# A nanobody against a FeoA-like domain

The most distinctive residue of the site was a glycine, which had no side chain to screen its backbone from a binder. Together with nearby leucines, an asparagine and a tyrosine, it formed a largely β-strand surface on the target, a ferrous iron transporter FeoA-like domain-containing protein from Desulfobacterales.

Target sequence: MNTKALTQLASGTNSRIVRIRGGHHFLSRVTSIGFTIGTPVLVLQNYRRLPLLVYLRDTQVAIDRREAEKIYVDET

Starting nanobody: QVQLVESGGGLAQAGGSLRLSCAASGRLSSLLFIAWFRQPPGKEREFVAAGVWKVDATYYADSVKGRFTISRDNAKNTVYLQMNSLKPEDTAVYYCAASLGGSARNPKSYDYWGQGTQVTVSS

Modelled complex:
Amino acid sequence: MNTKALTQLASGTNSRIVRIRGGHHFLSRVTSIGFTIGTPVLVLQNYRRLPLLVYLRDTQVAIDRREAEKIYVDET
Amino acid sequence: QVQLVESGGGLAQAGGSLRLSCAASGRLSSLLFIAWFRQPPGKEREFVAAGVWKVDATYYADSVKGRFTISRDNAKNTVYLQMNSLKPEDTAVYYCAASLGGSARNPKSYDYWGQGTQVTVSS
């Protein structure tokens, strides 16, 4: 079991959210977008210095790398 | 409970083109990736191309970028590999594979495999 920050997953890697770190304002915002514990997340594109493009809850979401660093996943 | 049937292999001359087809059937709603792998004579199976089943995202091995294109016909549940500018080095058995998870390029992530179709490219 290797938990990683979302930013550490290569393009085309499937995962599941296991932990999110941050203050209450941050948690409330990313949760409203769909980043919740247990949600499957597929990393569609992860290129250095660019936002991550991910697929979750039947939609594509671009997420800033600084935010994605606070979202922890297990590969599935 | 996914069945994959490849077709379209055969003999081509260098510089030519072939199109491989992979007809998918069964319980397709849980698929994550569908991909093409190949095994050249005397070598290990290697990644060629993959697509994400639910969205328009594709990945290619460096050796085939610009020459091969993966595409899909959703009405027929059929995935294609258009192979242009073929080289003798493309000679291999080509496998269609489907994954429920893992990583698109990693053959260990693929749960279902077709039986393969031979592609031979002559000079």

Residues are numbered sequentially along each chain, not by an antibody convention. All structures and binding outcomes here were computed, and none was measured.

In the starting model, the binder's CDR1 and CDR2 loops laid side chains against the target. In CDR3, the binder's Gly102 made backbone hydrogen bonds with the target's Asn14 and Thr76, and its Ala104 did so with the target's Gly12. Each mutant was compared with the reference, the best design up to that point, which at first was the starting nanobody.

## Tryptophan in place of Ala57

The binder's Ala57, in CDR2, only grazed the target's Leu44. Following the change to tryptophan, the mutant was predicted to bind far less tightly, and the reference stood. No reliable pose emerged, probably because the indole needed more room than the gap beside the leucine offered.

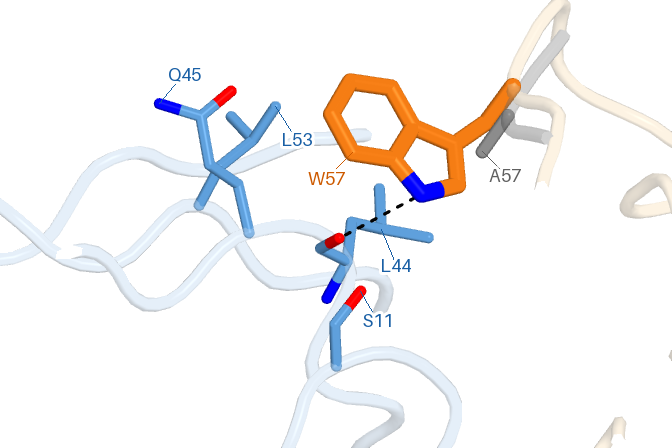
Tryptophan (orange) in place of Ala57 (gray), with the target's Ser11, Leu44, Gln45 and Leu53 in blue. In every panel, a dashed line is a polar contact in that particular model; the discussion ignores those that don't recur across predictions.

## Aspartate in place of Ser29

The binder's Ser29, in CDR1, had no lasting contact with the target. With aspartate there, predicted affinity stayed about where it was, and serine was kept. The aspartate found no partner either, so its charge apparently mattered little at this position.

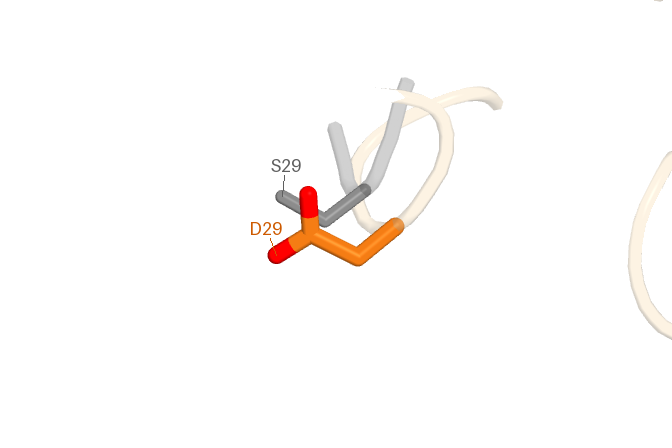
Aspartate in place of Ser29, with no target residue near enough to draw.

## Serine in place of Tyr59

The binder's Tyr59, in CDR2, rested on the target's Ser11 and Gly12 and hydrogen-bonded to the backbone of its Leu44. Computed affinity after the change to serine was greatly reduced, and the mutant was dropped. Its placement on the target was uncertain. Serine retained a hydroxyl but presumably could not reach the same backbone, and it had no ring to cover the glycine.

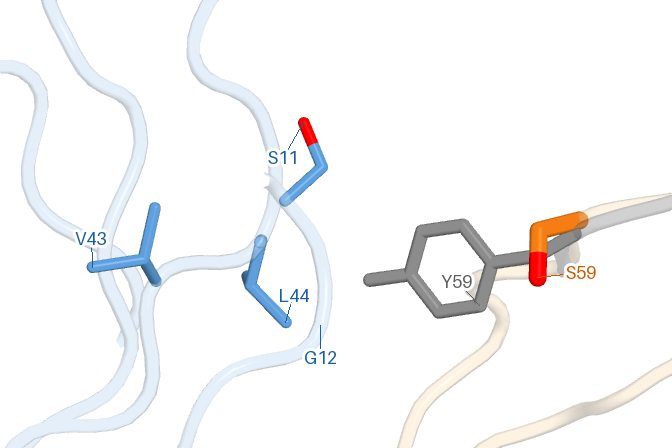
Serine in place of Tyr59, overlaid on the reference pose, with the target's Ser11, Gly12, Val43 and Leu44.

## Isoleucine in place of Leu32

The binder's Leu32, in CDR1, lay against the target's Asn14 and Leu42. The isoleucine mutant was expected to bind much worse and was set aside. It gave no trustworthy complex. The two residues are isomers, but isoleucine branches next to the backbone, which may have spoiled the fit or altered the loop.

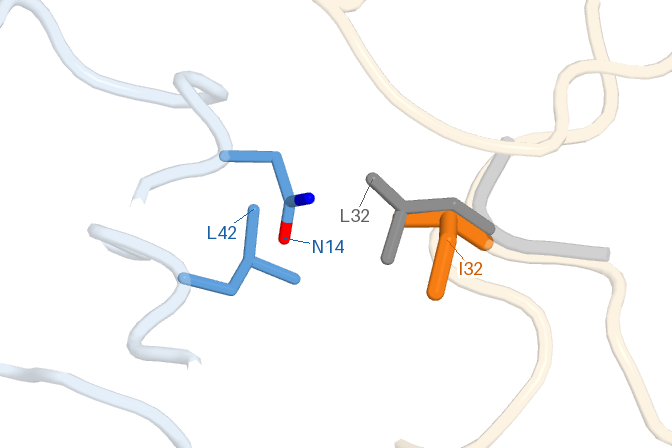
Isoleucine in place of Leu32, beside the target's Asn14 and Leu42.

## Leucine in place of Lys54

The binder's Lys54, in CDR2, leaned on the target's Tyr55. The predicted result of putting leucine there was far poorer binding, so lysine remained. No convincing pose was found. Lysine can lay its long, flexible chain along an aromatic ring while its charge stays in water, an arrangement that the shorter, branched leucine perhaps could not imitate.

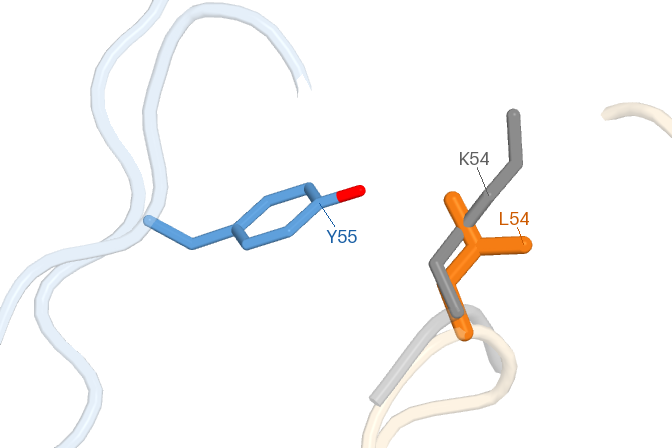
Leucine in place of Lys54, beside the target's Tyr55.

## Serine in place of Ala57

The light touch of the binder's Ala57 on the target's Leu44 was next tested with serine. Following this change, the mutant was predicted to bind about as tightly as the reference, which was retained. Serine also just brushed the leucine, suggesting that a hydroxyl fitted here but added no useful packing.

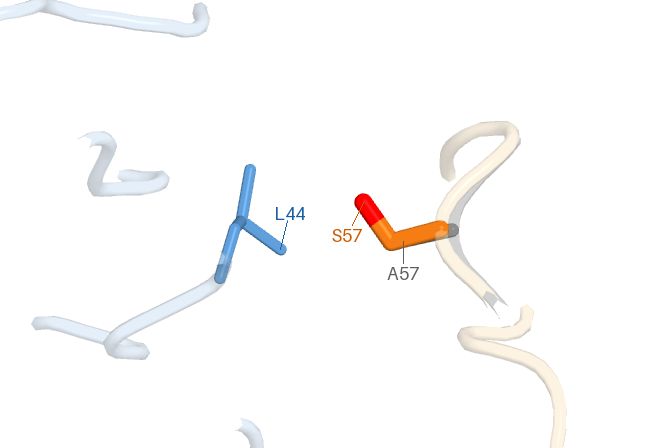
Serine in place of Ala57, near the target's Leu44.

## Glutamine in place of Phe33

The binder's Phe33, in CDR1, covered the target's Gly12 and Leu42. With glutamine there, computed affinity fell steeply, and the change was discarded. The complex could not be modelled with confidence. A flexible, polar amide was probably a poor substitute for a flat hydrophobic ring over a glycine and a leucine.

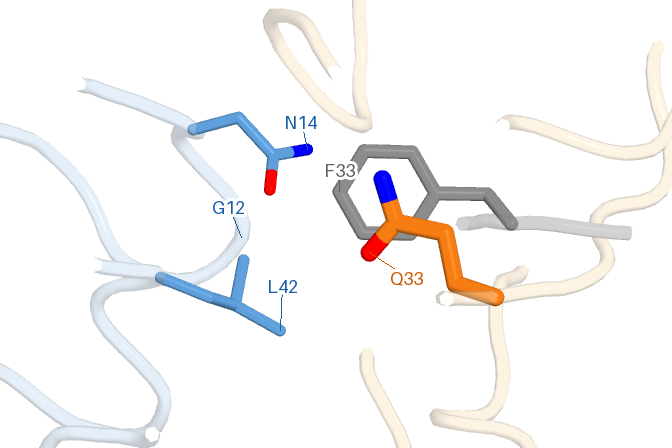
Glutamine in place of Phe33, with the target's Gly12, Asn14 and Leu42.

## Threonine in place of Ala104

The binder's Ala104, in CDR3, was joined to the target's Gly12 by a hydrogen bond between their backbones. Predicted affinity after the change to threonine was sharply reduced, and alanine was kept. No dependable pose resulted. Such a bond requires the chains to come close, and a branched side chain may have held them apart.

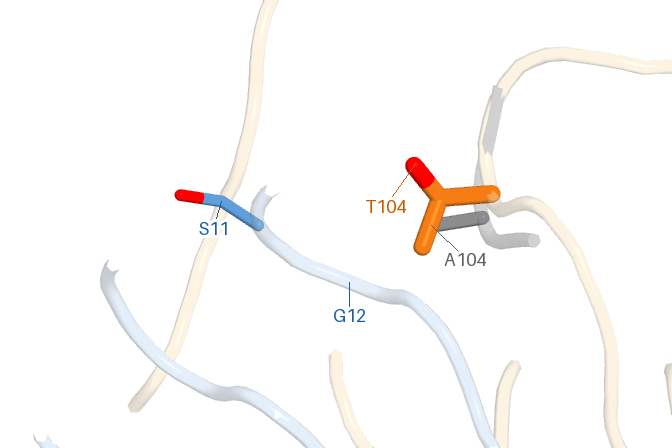
Threonine in place of Ala104, overlaid on the reference pose, with the target's Ser11 and Gly12.

## Serine in place of Gly101

The binder's Gly101, in CDR3, made only glancing contact with the target's Asn14 and Thr76. The serine mutant was expected to bind about equally well and was not adopted. It skimmed the same residues, so there seemed to be room for a small side chain but little for it to gain.

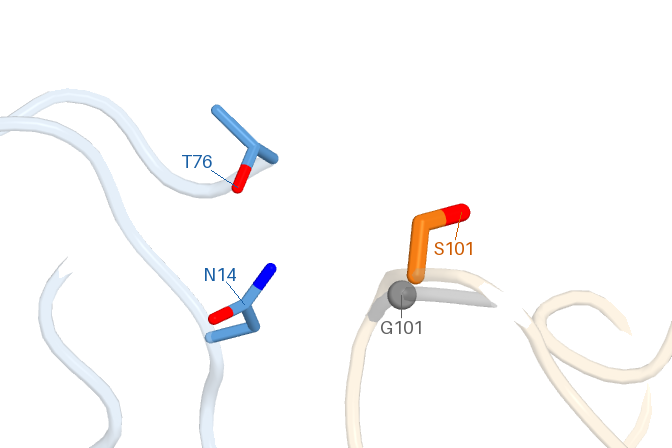
Serine in place of Gly101, near the target's Asn14 and Thr76.

## Isoleucine in place of Val52

The binder's Val52, in CDR2, sat against the target's Leu42. For isoleucine, the prediction came down to much poorer binding, and the reference was unchanged. The mutant had no well-defined pose. Since isoleucine is just as apolar and only one carbon larger, the likely difficulty was a lack of space.

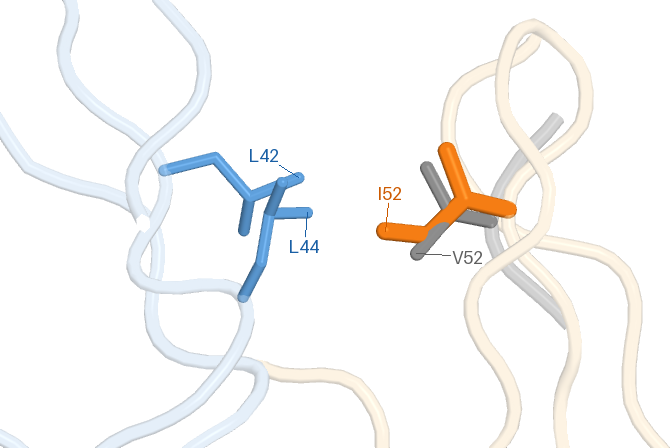
Isoleucine in place of Val52, with the target's Leu42 and Leu44.

## Serine in place of Phe33

The binder's Phe33, whose ring lay over the target's Gly12 and Leu42, was next replaced by serine. Following the change, the mutant was predicted to bind far less tightly and was dropped. As with glutamine, no credible pose appeared. The shared loss of the ring was the simplest explanation for both results.

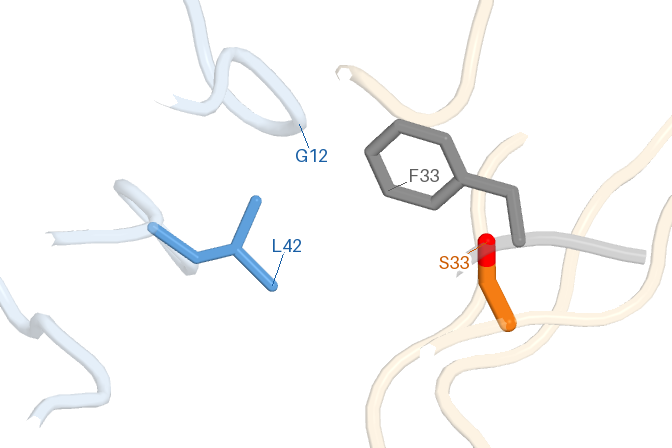
Serine in place of Phe33, with the target's Gly12 and Leu42.

## Threonine in place of Ala57

Threonine was also tried in place of the binder's Ala57, which scarcely reached the target's Leu44. With this change, predicted affinity rose, and the mutant became the reference. Thr57 packed against Leu44, and the binder's nearby Tyr59 gained a hydrogen bond to the backbone of the target's Gly12. The methyl group that serine lacked probably closed the gap without the crowding suspected for tryptophan.

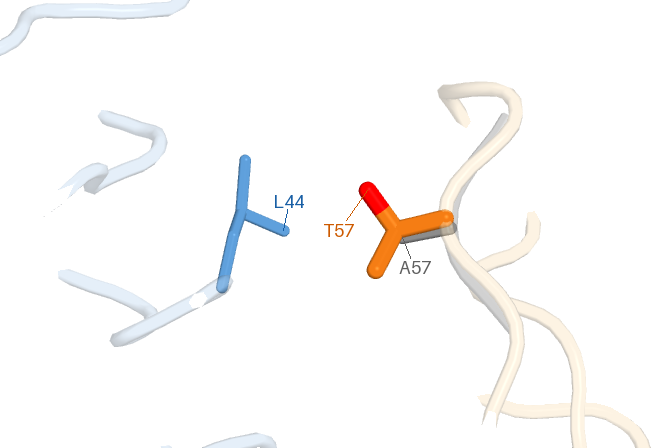
Threonine in place of Ala57, beside the target's Leu44.

## Asparagine in place of Val55

In the new reference, the binder's Val55, in CDR2, nestled against the target's Leu44, Tyr55 and Gln60. Computed affinity after the change to asparagine was much reduced, so valine stayed. No pose could be assigned reliably. Asparagine is not much larger than valine, which pointed to the cost of pressing a polar amide against a leucine and an aromatic ring.

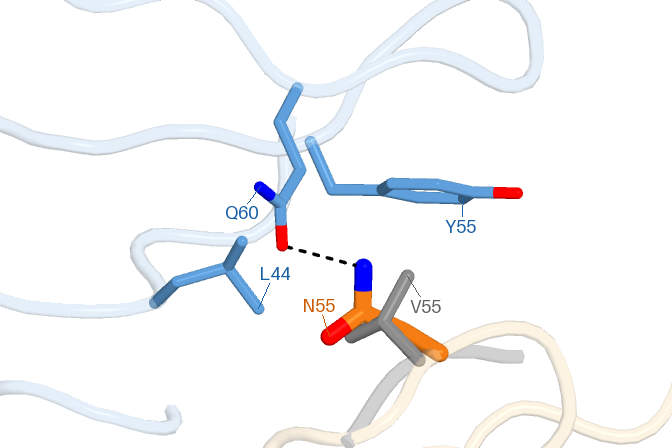
Asparagine in place of Val55, with the target's Leu44, Tyr55 and Gln60.

## Histidine in place of Tyr59

The binder's Tyr59 still lay on the target's Ser11 and Gly12, and now hydrogen-bonded to the backbone at both Gly12 and Leu44. The histidine mutant was expected to bind far worse and was not carried forward. Its pose was unresolved. Histidine offered a ring and polar atoms, but it probably fell short of the groups that the tyrosine hydroxyl reached.

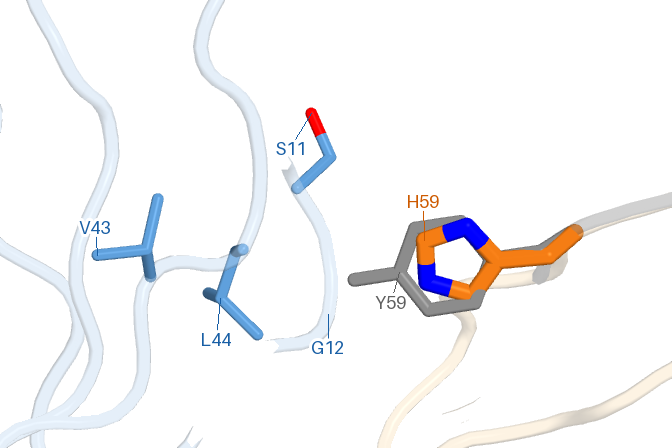
Histidine in place of Tyr59, overlaid on the reference pose, with the target's Ser11, Gly12, Val43 and Leu44.

## Serine in place of Tyr59, alongside Thr57

Serine was tried again for the binder's Tyr59, which packed over the target's Ser11 and Gly12 and bonded to the backbone of its Gly12 and Leu44, this time with Thr57 present in the binder. The computed verdict was far poorer binding, and tyrosine was retained. Once more there was no reliable pose. The added packing of Thr57 apparently could not make up for the missing ring and its hydrogen bonds.

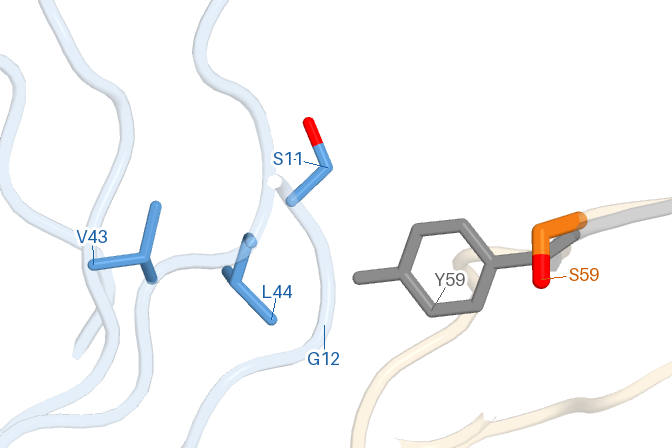
Serine in place of Tyr59, overlaid on the pose of the Thr57 reference, with the target's Ser11, Gly12, Val43 and Leu44.

## Phenylalanine in place of Val52

In this reference, the binder's Val52 touched both Leu42 and Leu44 of the target. Following the change to phenylalanine, the mutant was predicted to bind much less tightly and was set aside. It could not be placed with any certainty. Together with the isoleucine result, this suggested that valine already filled the available space.

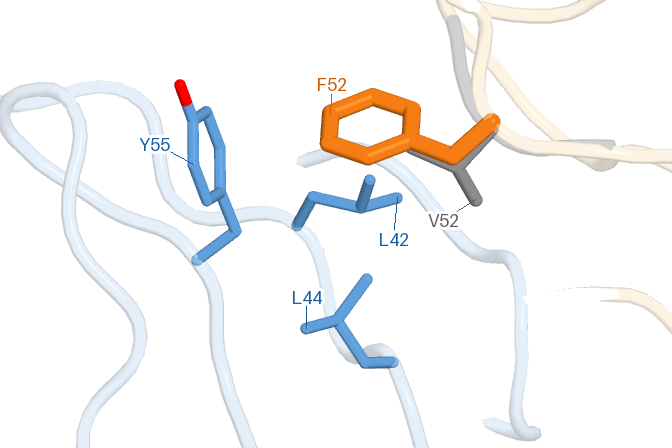
Phenylalanine in place of Val52, overlaid on the reference pose, with the target's Leu42, Leu44 and Tyr55.

## Tyrosine in place of Phe33

Tyrosine added a hydroxyl to the binder's Phe33, the ring covering the target's Gly12 and Leu42. With this change, predicted affinity fell, though not drastically, and phenylalanine was kept. Tyr33 preserved the packing and formed hydrogen bonds to the backbone of the target's Gly12 and Asn14, so the contacts alone did not explain the decline. Keeping the ring probably spared it the larger losses of glutamine and serine, while burying the hydroxyl may have cost more than its bonds returned.

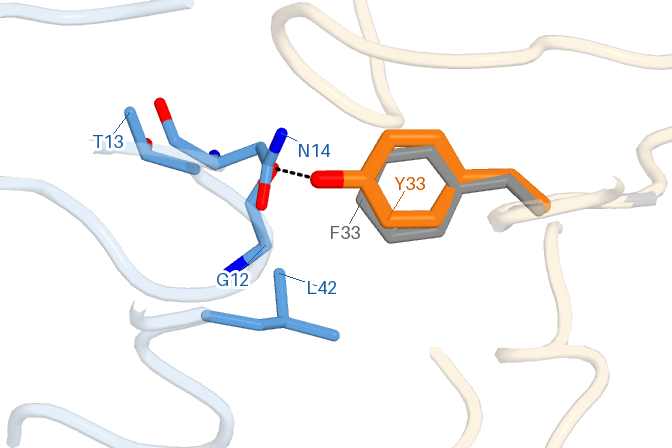
Tyrosine in place of Phe33, with the target's Gly12, Thr13, Asn14 and Leu42.

## Aspartate in place of Asn106

The binder's Asn106, in CDR3, made no persistent contact with the target. Predicted affinity after the change to aspartate was improved, and this mutant became the reference. Asp106 had no regular target partner either, leaving the gain unexplained by contacts. An indirect effect on the loop, which carried the backbone bonds of the binder's Gly102 and Ala104, was one possibility.

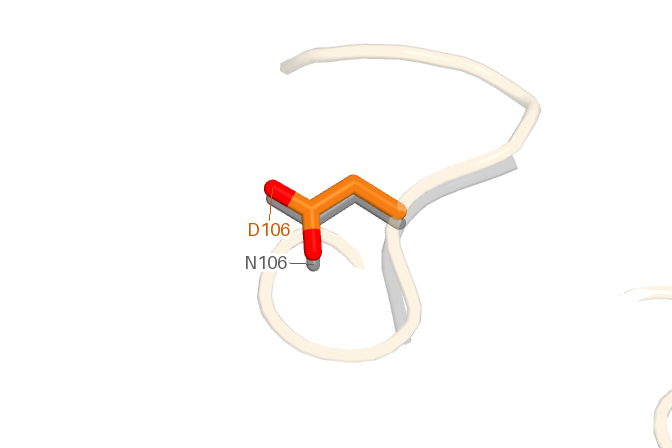
Aspartate in place of Asn106, with no target residue within drawing range.

## Histidine in place of Val55

The binder's Val55 remained tucked against the target's Leu44, Tyr55 and Gln60. The histidine mutant was expected to bind far worse, and the reference held. No convincing complex was obtained. Histidine is bulkier than valine and, like asparagine, polar, so both results were consistent with a spot suited to a compact hydrophobic group.

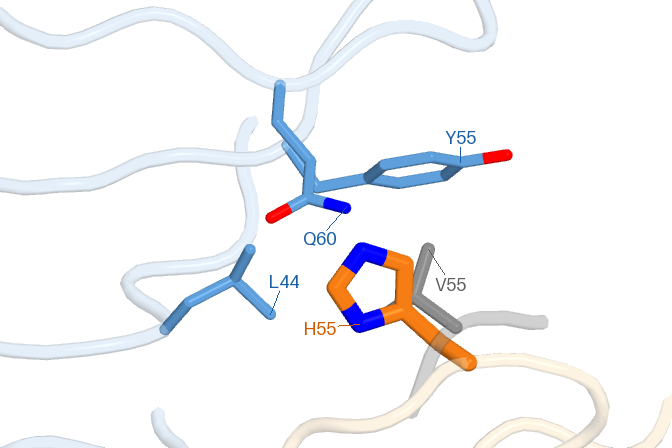
Histidine in place of Val55, overlaid on the reference pose, with the target's Leu44, Tyr55 and Gln60.

## The final design and the target's preferences

The best design carried threonine in place of Ala57 and aspartate in place of Asn106. It was predicted to bind far better than the starting nanobody, and its interface was modelled with confidence.

Final nanobody: QVQLVESGGGLAQAGGSLRLSCAASGRLSSLLFIAWFRQPPGKEREFVAAGVWKVDTTYYADSVKGRFTISRDNAKNTVYLQMNSLKPEDTAVYYCAASLGGSARDPKSYDYWGQGTQVTVSS

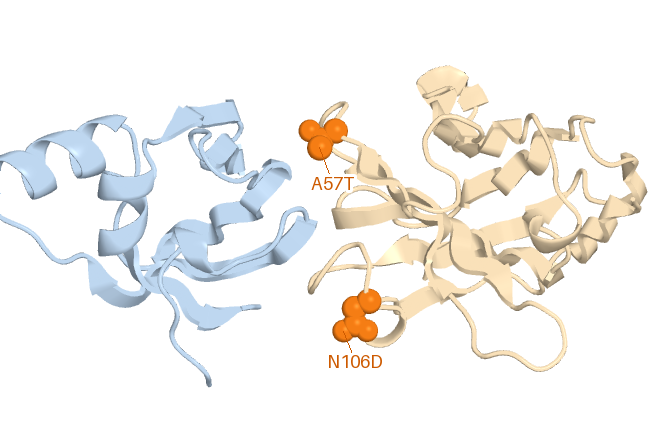
The final complex, with the target in pale blue, the binder in pale orange and the changed side chains as orange spheres.

The predictions favored a closely fitted cover over the target's Leu42, Leu44 and Tyr55. On the binder, that meant compact valines at 52 and 55, threonine at 57 against Leu44, and lysine at 54 along the tyrosine. Leucine was preferred to its isomer at binder position 32, which in the final model lay against the target's Asn14.

Around the target's Gly12, the predictions favored rings and backbone hydrogen bonds. The binder was best served by phenylalanine at 33, tyrosine at 59 to reach the backbone of the target's Gly12 and Leu44, and a small alanine at 104. The binder's Gly102, never varied, kept its backbone bonds to the target's Asn14 and Thr76. Outside the main contacts, aspartate was favored at binder position 106, while the changes at 29 and 101 made little difference.

The changes to avoid, by these predictions, were extra bulk at binder positions 52 and 104, a large ring at 57, polar residues at 33 or 55, and shorter side chains at 54 or 59. Even conservative changes fared badly at established contacts, and the only direct gain came from slightly enlarging a side chain that had barely reached the target.